# Engineering a nanobody against a SixA family phosphatase

The starting design is a 124-residue nanobody (VHH) that rests all three of its binding loops, CDR1 to CDR3, on a SixA phosphatase family protein.

Target sequence: MVDTALPTLMLLRHAHSSWDVAGQRDHDRPLDERGRRDAEDLGKRMAADGLRFDAIFCSTAVRARETLQAVQGGAFPSAAVEWREALYALGEEAYYAAVRSRPQARLTLVVGHNPMVAAFAASLAGSREPQAVAALEHGYPTAALAVLRSSLPLGELAPGCCHLIRLIRPKDGERGFTPTL

Starting nanobody: QVQLVESGGGLVQAGGSLKVSCAASGRSVNFYIMAWFRQAPGKEREFVSGIVDEDYIYYADSVKGRFTISRDNTKNTVSLQMDSLKPEDTAVYYCAARRYRPGDRVTEGYYDYWGQGTQVTVSS

This is the structural model for those sequences.
């Protein structure tokens, strides 16, 4: 039997990070205390929703890796993490390439960076959802998670093919993580 | 296509302050790497400051500690607060933008979109 449920893509901007170490390369900046707390809180919300990712792509930047580690402390099952320097170093096309590389995935997590992750989310929602695009333009802070439903298999991901279900920010409170129209 | 318009230039005494702003239209500044360049008479355009996101801001050595770049997504602007101005800061200031790609963000060739410039003049 073929499952016809639409795939879901979750786009996480890394949590707040620090310039505490003199001479530190940007790639190597770690989370600060606020960033760790925000990522842990998000992980608890995700675990409460029983999410099981069958694909995870994460930037190689230390702050992205630490964000994922803190979120995974919420105990969602480990798909193998695909570490992608391109999510740190290249443009939004690297985000398309990563997601498309798992064409049959049902629930995919990407951990990345602005401005690329915001631009990627806005591209997927497209001009048909002007309120969604406006929200992404004005509110994609560190540790924010966008939830998008794709009308296409993820191997065919294209601009305008997604619906923004939710954008979760660190201060959005105690609500569970529920897909809606 | 993003369109960029600078404003806020003018005449100021040495030691004074001035803020220049870059208003963007067509697209959100949140989707771009943004920078300020300047060009003094008879000189090549040179990098002043850039912003990748709120956590990654960079400056030319000649302006560090005196200039502050900022971005306002609500007003769709990028601004440059210039303090402790010197006569050698006299130039036309240009706003520039690029969708992210690999490259040297301190060179003018990295950027695709440019404003018309705003004149800043610092008198002795």
């Amino acid at each position: 039997m073929v499952d016809t449920a639409l795939p879901t893509l979750m786009l996480l901007r890394h949590a707040h990070s620090s310039w505490d170490v003199a001479g530190q390369r940007d790639h190597d900046r770690p989370l600060d205390e606020r960033g760790r707390r925000d990522a842990e809180d998000l992980g608890k919300r995700m675990a409460a929703d029983g999410l099981r990712f069958d694909a995870i792509f994460c930037s190689t930047a230390v702050r992205a890796r630490e964000t994922l580690q803190a979120v995974q402390g919420g105990a969602f099952p480990s798909a193998a993490v695909e570490w992608r320097e391109a999510l740190y170093a290249l443009g939004e096309e690297a985000y398309y390439a990563a997601v498309r590389s798992r064409p049959q995935a049902r629930l995919t997590l990407v951990v990345g960076h602005n401005p690329m992750v915001a631009a990627f989310a806005a591209s997927l929602a497209g001009s048909r959802e002007p309120q969604a695009v406006a929200a992404l333009e004005h509110g994609y802070p560190t540790a924010a998670l966008a939830v998008l439903r794709s009308s296409l298999p993820l191997g065919e991901l294209a601009p305008g093919c997604c619906h923004l279900i939710r954008l979760i920010r660190p201060k959005d409170g105690e609500r569970g993580f529920t897909p809606t129209l | 296509q993003v369109q960029l318009v600078e404003s806020g230039g003018g005449l100021v005494q040495a030691g004074g302050s001035l803020k220049v702003s870059c208003a963007a239209s067509g697209r959100s500044v949140n989707f771009y790497i943004m920078a300020w360049f300047r060009q003094a008479p008879g000189k090549e355009r040179e990098f002043v400051s850039g912003i990748v996101d709120e956590d990654y801001i960079y400056y030319a050595d000649s302006v560090k500690g005196r200039f502050t770049i900022s971005r306002d997504n609500t007003k769709n602007t990028v601004s440059l607060q210039m303090d402790s101005l010197k006569p050698e800061d006299t130039a036309v200031y240009y706003c520039a933008a690029r969708r992210y790609r690999p490259g040297d963000r301190v060179t003018e060739g990295y950027y695709d979109y440019w404003g018309q410039g705003t004149q800043v003049t610092v008198s002795s």

Residues are numbered sequentially along each chain, without an antibody numbering scheme. Every structure and every effect on binding described here comes from computation, not experiment.

In CDR1, F31 lies against the target's helical residues A118, A119, A122 and E137, while S28 touches E137 and I33 touches P115. In CDR2, the acidic D53, E54 and D55 form salt bridges with target R13, and Y56 rests on target W19 and D26. In CDR3, R99 pairs with target E92, and Y100 and P102 meet the target loop around L90.

Each variant is made from the running best and compared with it.

## 1. S28I + F31I

Both changes put isoleucine in CDR1, where S28 touches target E137 and F31 covers the alanine patch of A118, A119 and A122. The prediction flags a possible loss of affinity, so the starting design stays.

The variant cannot be placed reliably on the target, leaving its contacts unknown. Alanines offer a shallow hydrophobic surface, which a branched side chain may cover less well than a flat ring, but either change could be responsible.

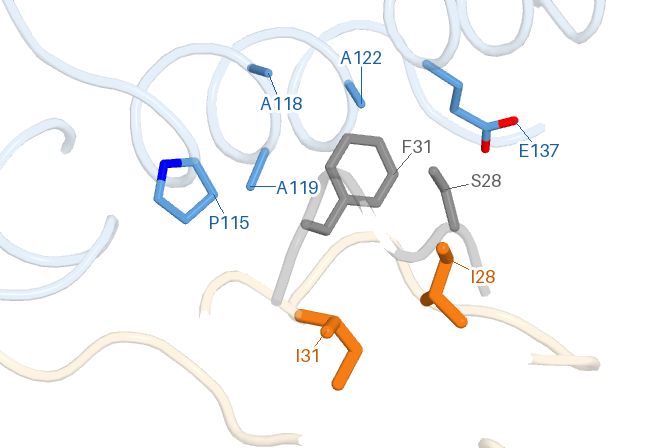
S28I + F31I laid onto the earlier pose near target A118, A119, A122 and E137, with old side chains gray, new ones orange and target residues blue. These views use one predicted model apiece and draw its polar contacts as dashes; some don't hold up in repeat predictions, and the text doesn't count them.

## 2. F31L + Y100W

Leucine replaces binder F31 on the alanine patch, and tryptophan replaces Y100, which lies against target L90 and G91. In the model, this variant looks like a worse binder than the running best and is set aside.

No dependable binding geometry emerges. Leucine keeps the hydrophobic character but lacks the aromatic face, while tryptophan may be too bulky beside the target loop.

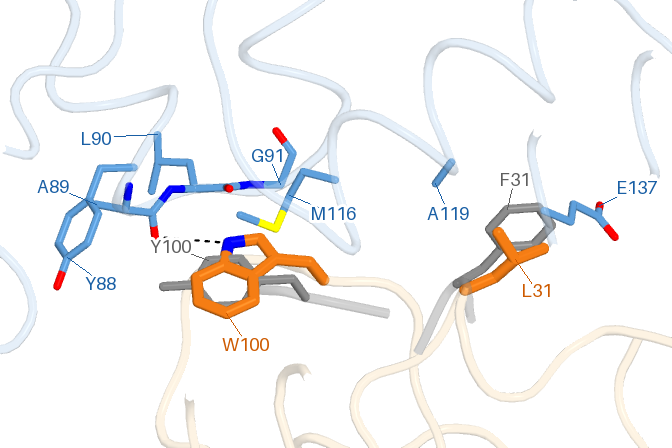
F31L + Y100W with target L90, G91, A119 and E137.

## 3. S28T + D53R + Y56D + P102K

These changes span all three loops. Binder S28 touches target E137, D53 pairs with R13, Y56 rests on W19 and D26, and P102 meets L90. The result is a predicted affinity loss, and none is kept.

The variant's position is uncertain, but charge offers a plausible explanation. In the old arrangement, the new arginine would face target R13 and the new aspartate would approach target D26, both repulsive pairings.

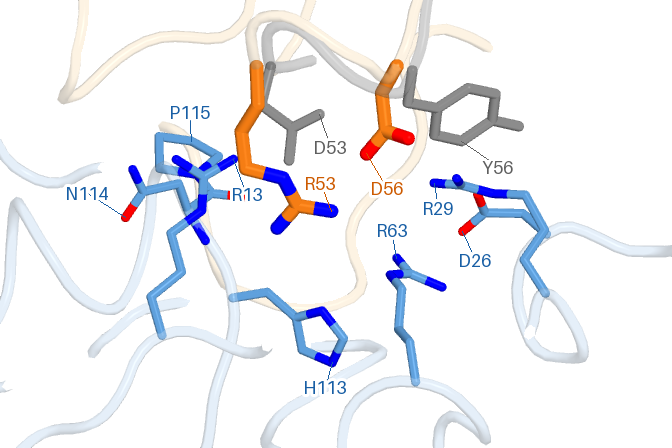
D53R + Y56D laid onto the earlier pose, with target R13, D26, R29 and R63.

## 4. F31M + R99H

Methionine takes the place of binder F31 on the alanine patch, and histidine replaces R99, the partner of target E92. The calculation flags a possible drop in affinity, and the running best is unchanged.

The model does not settle on a complex. Flexible methionine may pack less firmly than a ring, and histidine, short and mostly neutral, is unlikely to preserve the salt bridge. Their effects cannot be separated.

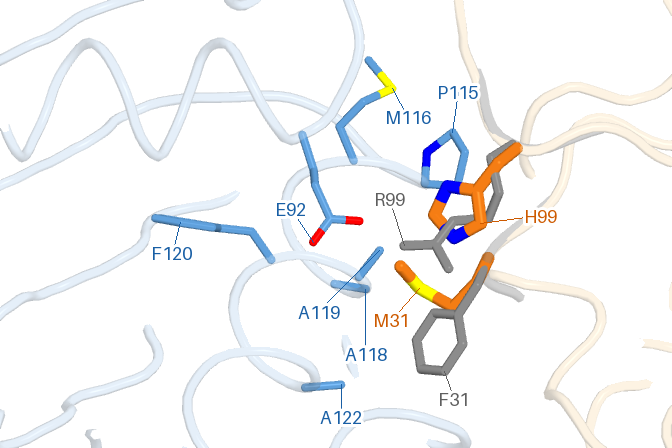
F31M + R99H laid onto the earlier pose, with target E92, A118, A119 and A122.

## 5. F31Y + Y100F

Binder F31, on the alanine patch, gains a hydroxyl, while Y100, against target L90 and G91, loses one. The variant looks like a weaker binder than the running best in the prediction and is dropped.

Even with these conservative changes, the placement is unreliable. One possible cause is that the alanine side chains offer no hydrogen-bond partner for a hydroxyl buried against them.

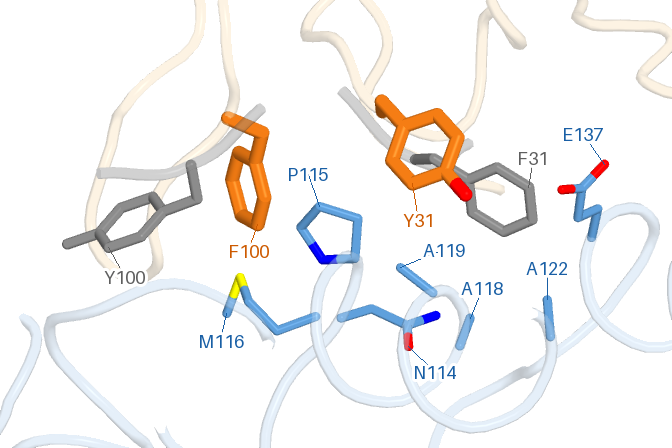
F31Y + Y100F with target P115, A118, A119, A122 and E137.

## 6. E54D + D55E + Y100F + G103P

Binder E54 and D55, both paired with target R13, exchange identities; D55 also makes backbone hydrogen bonds to target W19 and R29. Y100 again loses its hydroxyl beside target L90 and G91, and G103, which has no lasting contact, becomes proline. The outcome is a predicted affinity gain, and this variant becomes the running best.

The longer E55 bridges target R13 and R34, lies against H16 and hydrogen-bonds to T142. F100 keeps the old packing, while D54 and P103 make no persistent contact. Elsewhere, binder R27 pairs with target E92, R99 switches to target E93, and P102 leaves target L90.

The extra reach of E55 into a basic site is a likely contributor, although no change is isolated. Since Y100F is tolerated here, suspicion for the previous result falls more on F31Y.

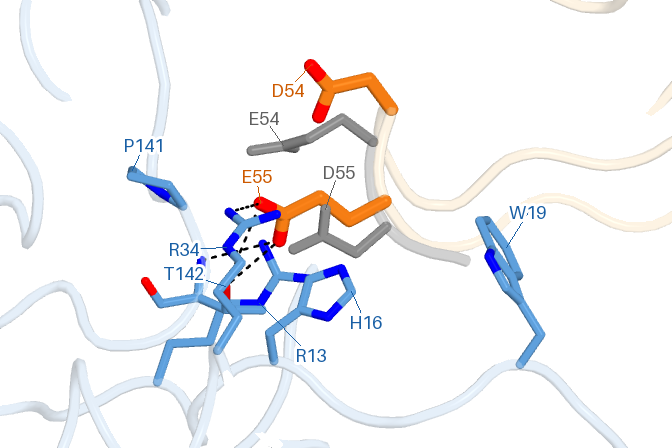
E54D + D55E, with the old binder laid onto the new pose, near target R13, H16, R34 and T142.

## 7. F31Y + E55V + I57L + Y58K

Binder F31 covers the alanine patch, and E55 pairs with target R13 and R34. I57 has no regular partner, and Y58 only grazes target D26. Changing all four is flagged as a possible large loss of predicted affinity, so variant 6 remains the running best.

There is no trustworthy complex to inspect. Valine cannot form the salt bridges or side-chain hydrogen bonds of glutamate, which probably adds to any cost of tyrosine at position 31.

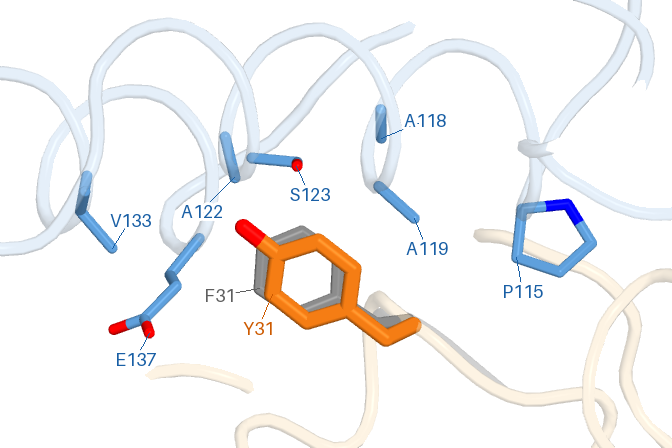
F31Y laid onto the earlier pose, with target A118, A119, A122 and E137.

## 8. E55K + R99L

Lysine replaces binder E55 opposite target R13 and R34, and leucine replaces R99, now paired with target E93. As modelled, the variant looks like a far worse binder than the running best and is discarded.

Its orientation is unresolved. A positive charge among the target's arginines is the likeliest difficulty, though leucine may also sit poorly near the acidic E93.

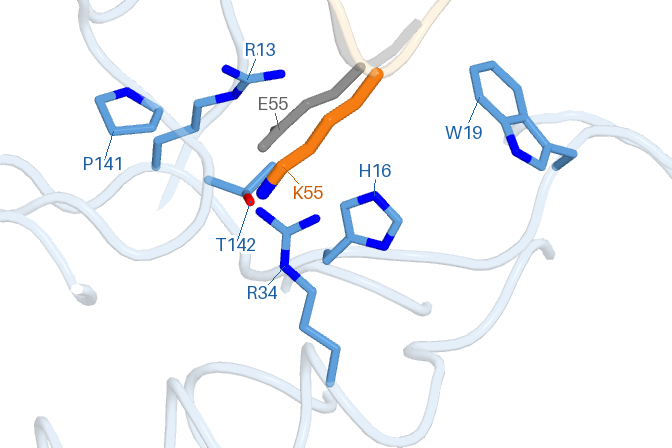
E55K laid onto the earlier pose, with target R13, H16, R34 and T142.

## 9. Y32I + V52N

Binder Y32 brushes target P115, and V52 sits against the neighbouring N114. Replacing them with isoleucine and asparagine gives a large predicted affinity loss, and neither change is kept.

These modest contacts do not explain so large an effect, and the variant has no reliable placement. Both residues may help hold their loops in shape.

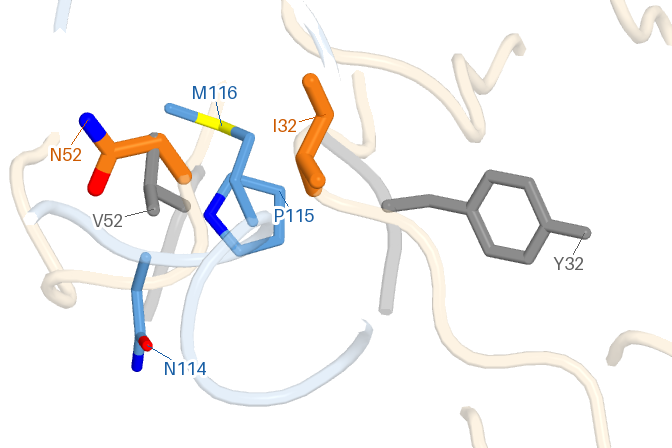
Y32I + V52N laid onto the earlier pose, with target N114, P115 and M116.

## 10. V52G + R99P

Binder V52, against target N114, becomes glycine, and R99, paired with target E93, becomes proline. The prediction flags a possible steep fall in affinity, leaving variant 6 in place.

The new contacts cannot be assigned. Glycine removes a side chain and loosens the backbone, whereas proline restricts it, so either loop may lose its binding shape.

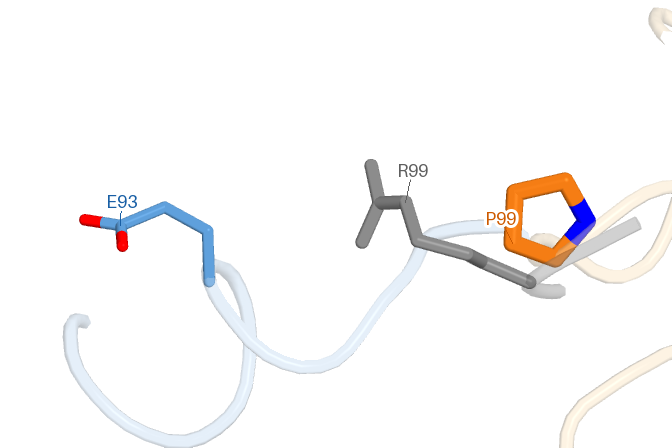
R99P with target E93.

## 11. N30I + Y56N + R99G + R105T

Binder N30 hydrogen-bonds to the backbone of target L136, and Y56 leans on target R29. R99 and R105 pair with target E93 and D26, respectively. The computed variant looks like a much weaker binder than the running best and is not retained.

No convincing arrangement is found. The changes remove a polar amide, an aromatic ring and positive charges, so the loss may accumulate across the interface.

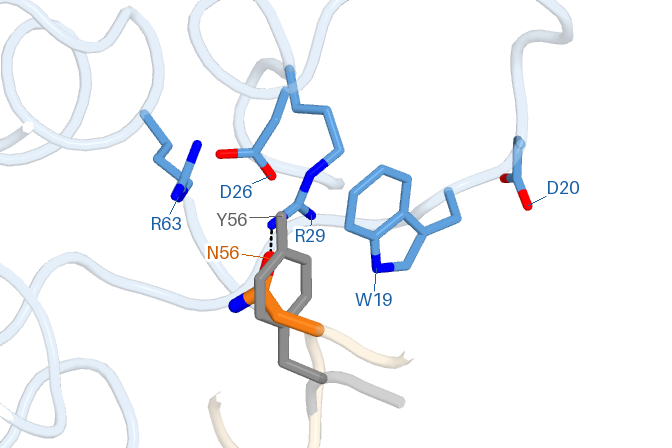
Y56N with target W19, D26, R29 and R63.

## 12. Y58N + R101V

Binder Y58 skims target D26, while R101 forms a salt bridge with it but also lies near the positive target R63. The variant gives a predicted affinity loss, and variant 6 stays.

N58 has no lasting contact, and V101 rests on target M116. This suggests that a small hydrophobic contact and relief from repulsion do not repay the lost salt bridge, although Y58N may contribute.

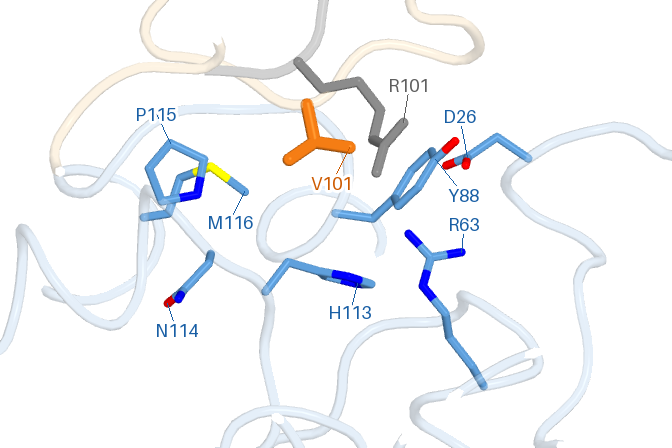
R101V with target D26, R63, Y88 and M116.

## 13. R99K + P102S

Lysine replaces binder R99, the partner of target E93, and serine replaces P102, which now has no consistent contact. The calculation flags a possible large gain in affinity, and both changes enter the running best.

K99 gives up the salt bridge and only grazes target L90, G91 and M116. S102 lies against target A89, and their backbones form a hydrogen bond. Binder R101 gains a hydrogen bond to the backbone of target Y88, and D54 pairs with target R13, although E55 loses target R34.

Serine has the backbone NH that proline lacks and allows more conformations, which may let CDR3 settle along the target's main chain. The two changes are not tested separately, but the E93 salt bridge appears dispensable.

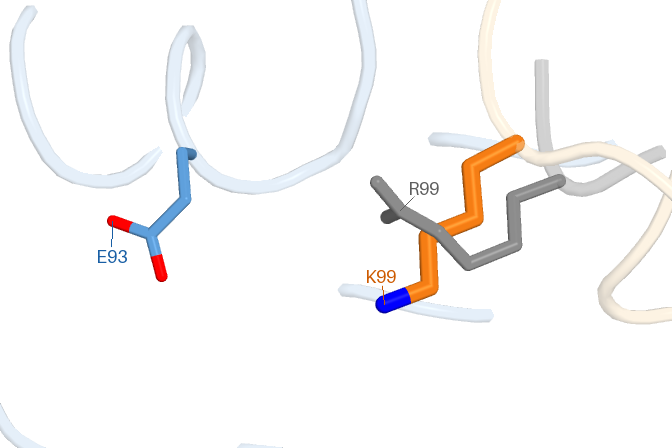
R99K with target E93.

## 14. D53L + S102K

Binder D53 pairs with target R13 and touches N114, while S102 makes the backbone bond to target A89. With leucine and lysine in their places, the modelled variant looks like a far worse binder, so variant 13 remains the running best.

L53 still touches target N114 but loses the salt bridge. K102 keeps the backbone bond and adds a salt bridge to target E85, while binder R101 loses its hydrogen bond to target Y88. The new ion pair probably cannot offset these losses, though the share of each change is unknown.

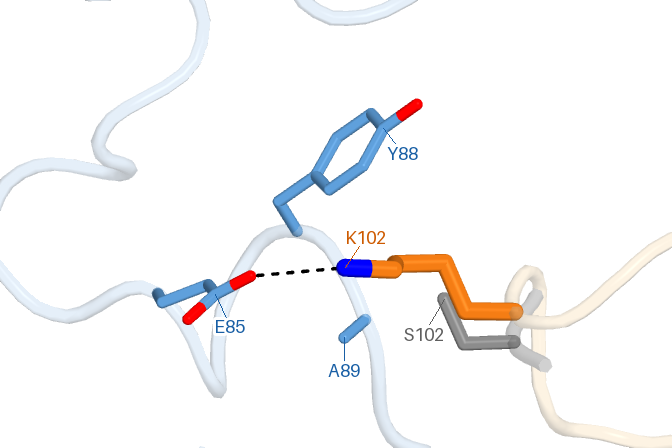
S102K with target E85, Y88 and A89.

## 15. I33P + Y58H

Proline replaces binder I33, which rests on target P115, and histidine replaces Y58, now without a steady partner. The result is a predicted affinity gain, and both changes are kept.

P33 touches target M116 as well as P115, while H58 makes no lasting contact. Binder R101 gains packing against target H113 and M116 and a backbone hydrogen bond with L90, although F100 leaves target G91. The compact proline may let the loops seat more closely, but an indirect effect of Y58H is possible.

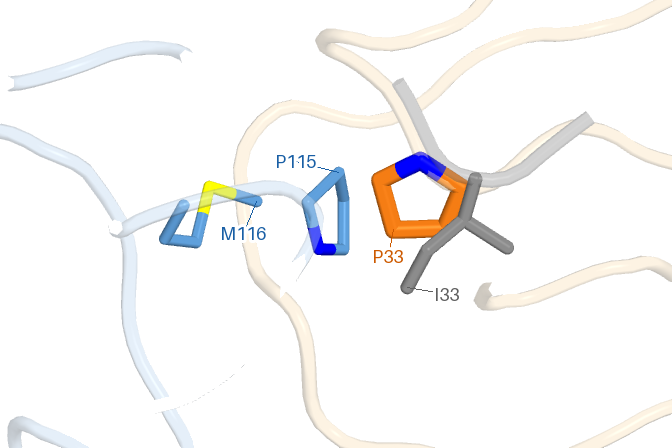
I33P with target P115 and M116.

## The resulting design

Variant 15 is the best overall and is predicted to bind far better than the starting design, with a confidently modelled interface. It carries I33P + E54D + D55E + Y58H + R99K + Y100F + P102S + G103P.

Final sequence: QVQLVESGGGLVQAGGSLKVSCAASGRSVNFYPMAWFRQAPGKEREFVSGIVDDEYIHYADSVKGRFTISRDNTKNTVSLQMDSLKPEDTAVYYCAARKFRSPDRVTEGYYDYWGQGTQVTVSS

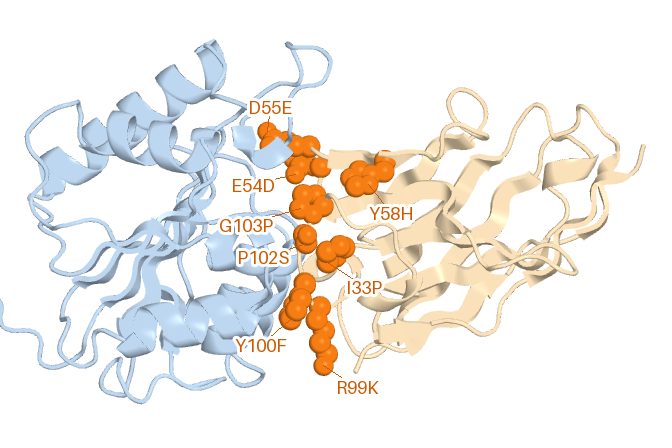
The final complex, with the target pale blue, the binder pale orange and side chains that differ from the start shown as orange spheres.

## What this target wants from a binder

Because every variant combines changes, preferences at single positions are inferences. In CDR1, the predictions favor phenylalanine at position 31 over the target's alanine patch and a compact nonpolar residue, here proline, at 33 against target P115 and M116. Binder R27 adds a salt bridge to target E92.

In CDR2, they favor acids at positions 53 to 55. In the final model, D53 and D54 pair with target R13, and E55 with target R29. Valine at 52 and tyrosine at 56, the latter against target W19 and D26, are worth preserving.

In CDR3, they favor a close fit to the target's main chain. F100 rests on target L90, R101 pairs with target D26 and hydrogen-bonds to the backbone from Y88 to L90, and S102 bonds to the backbone of target A89. Lysine serves at 99 without a salt bridge.

The predictions argue against replacing binder F31 or R101, removing or reversing the charge at 53 or 55, and placing lysine at 102. Every variant that gives up the positive charge at 99 also fares worse, though always alongside other changes.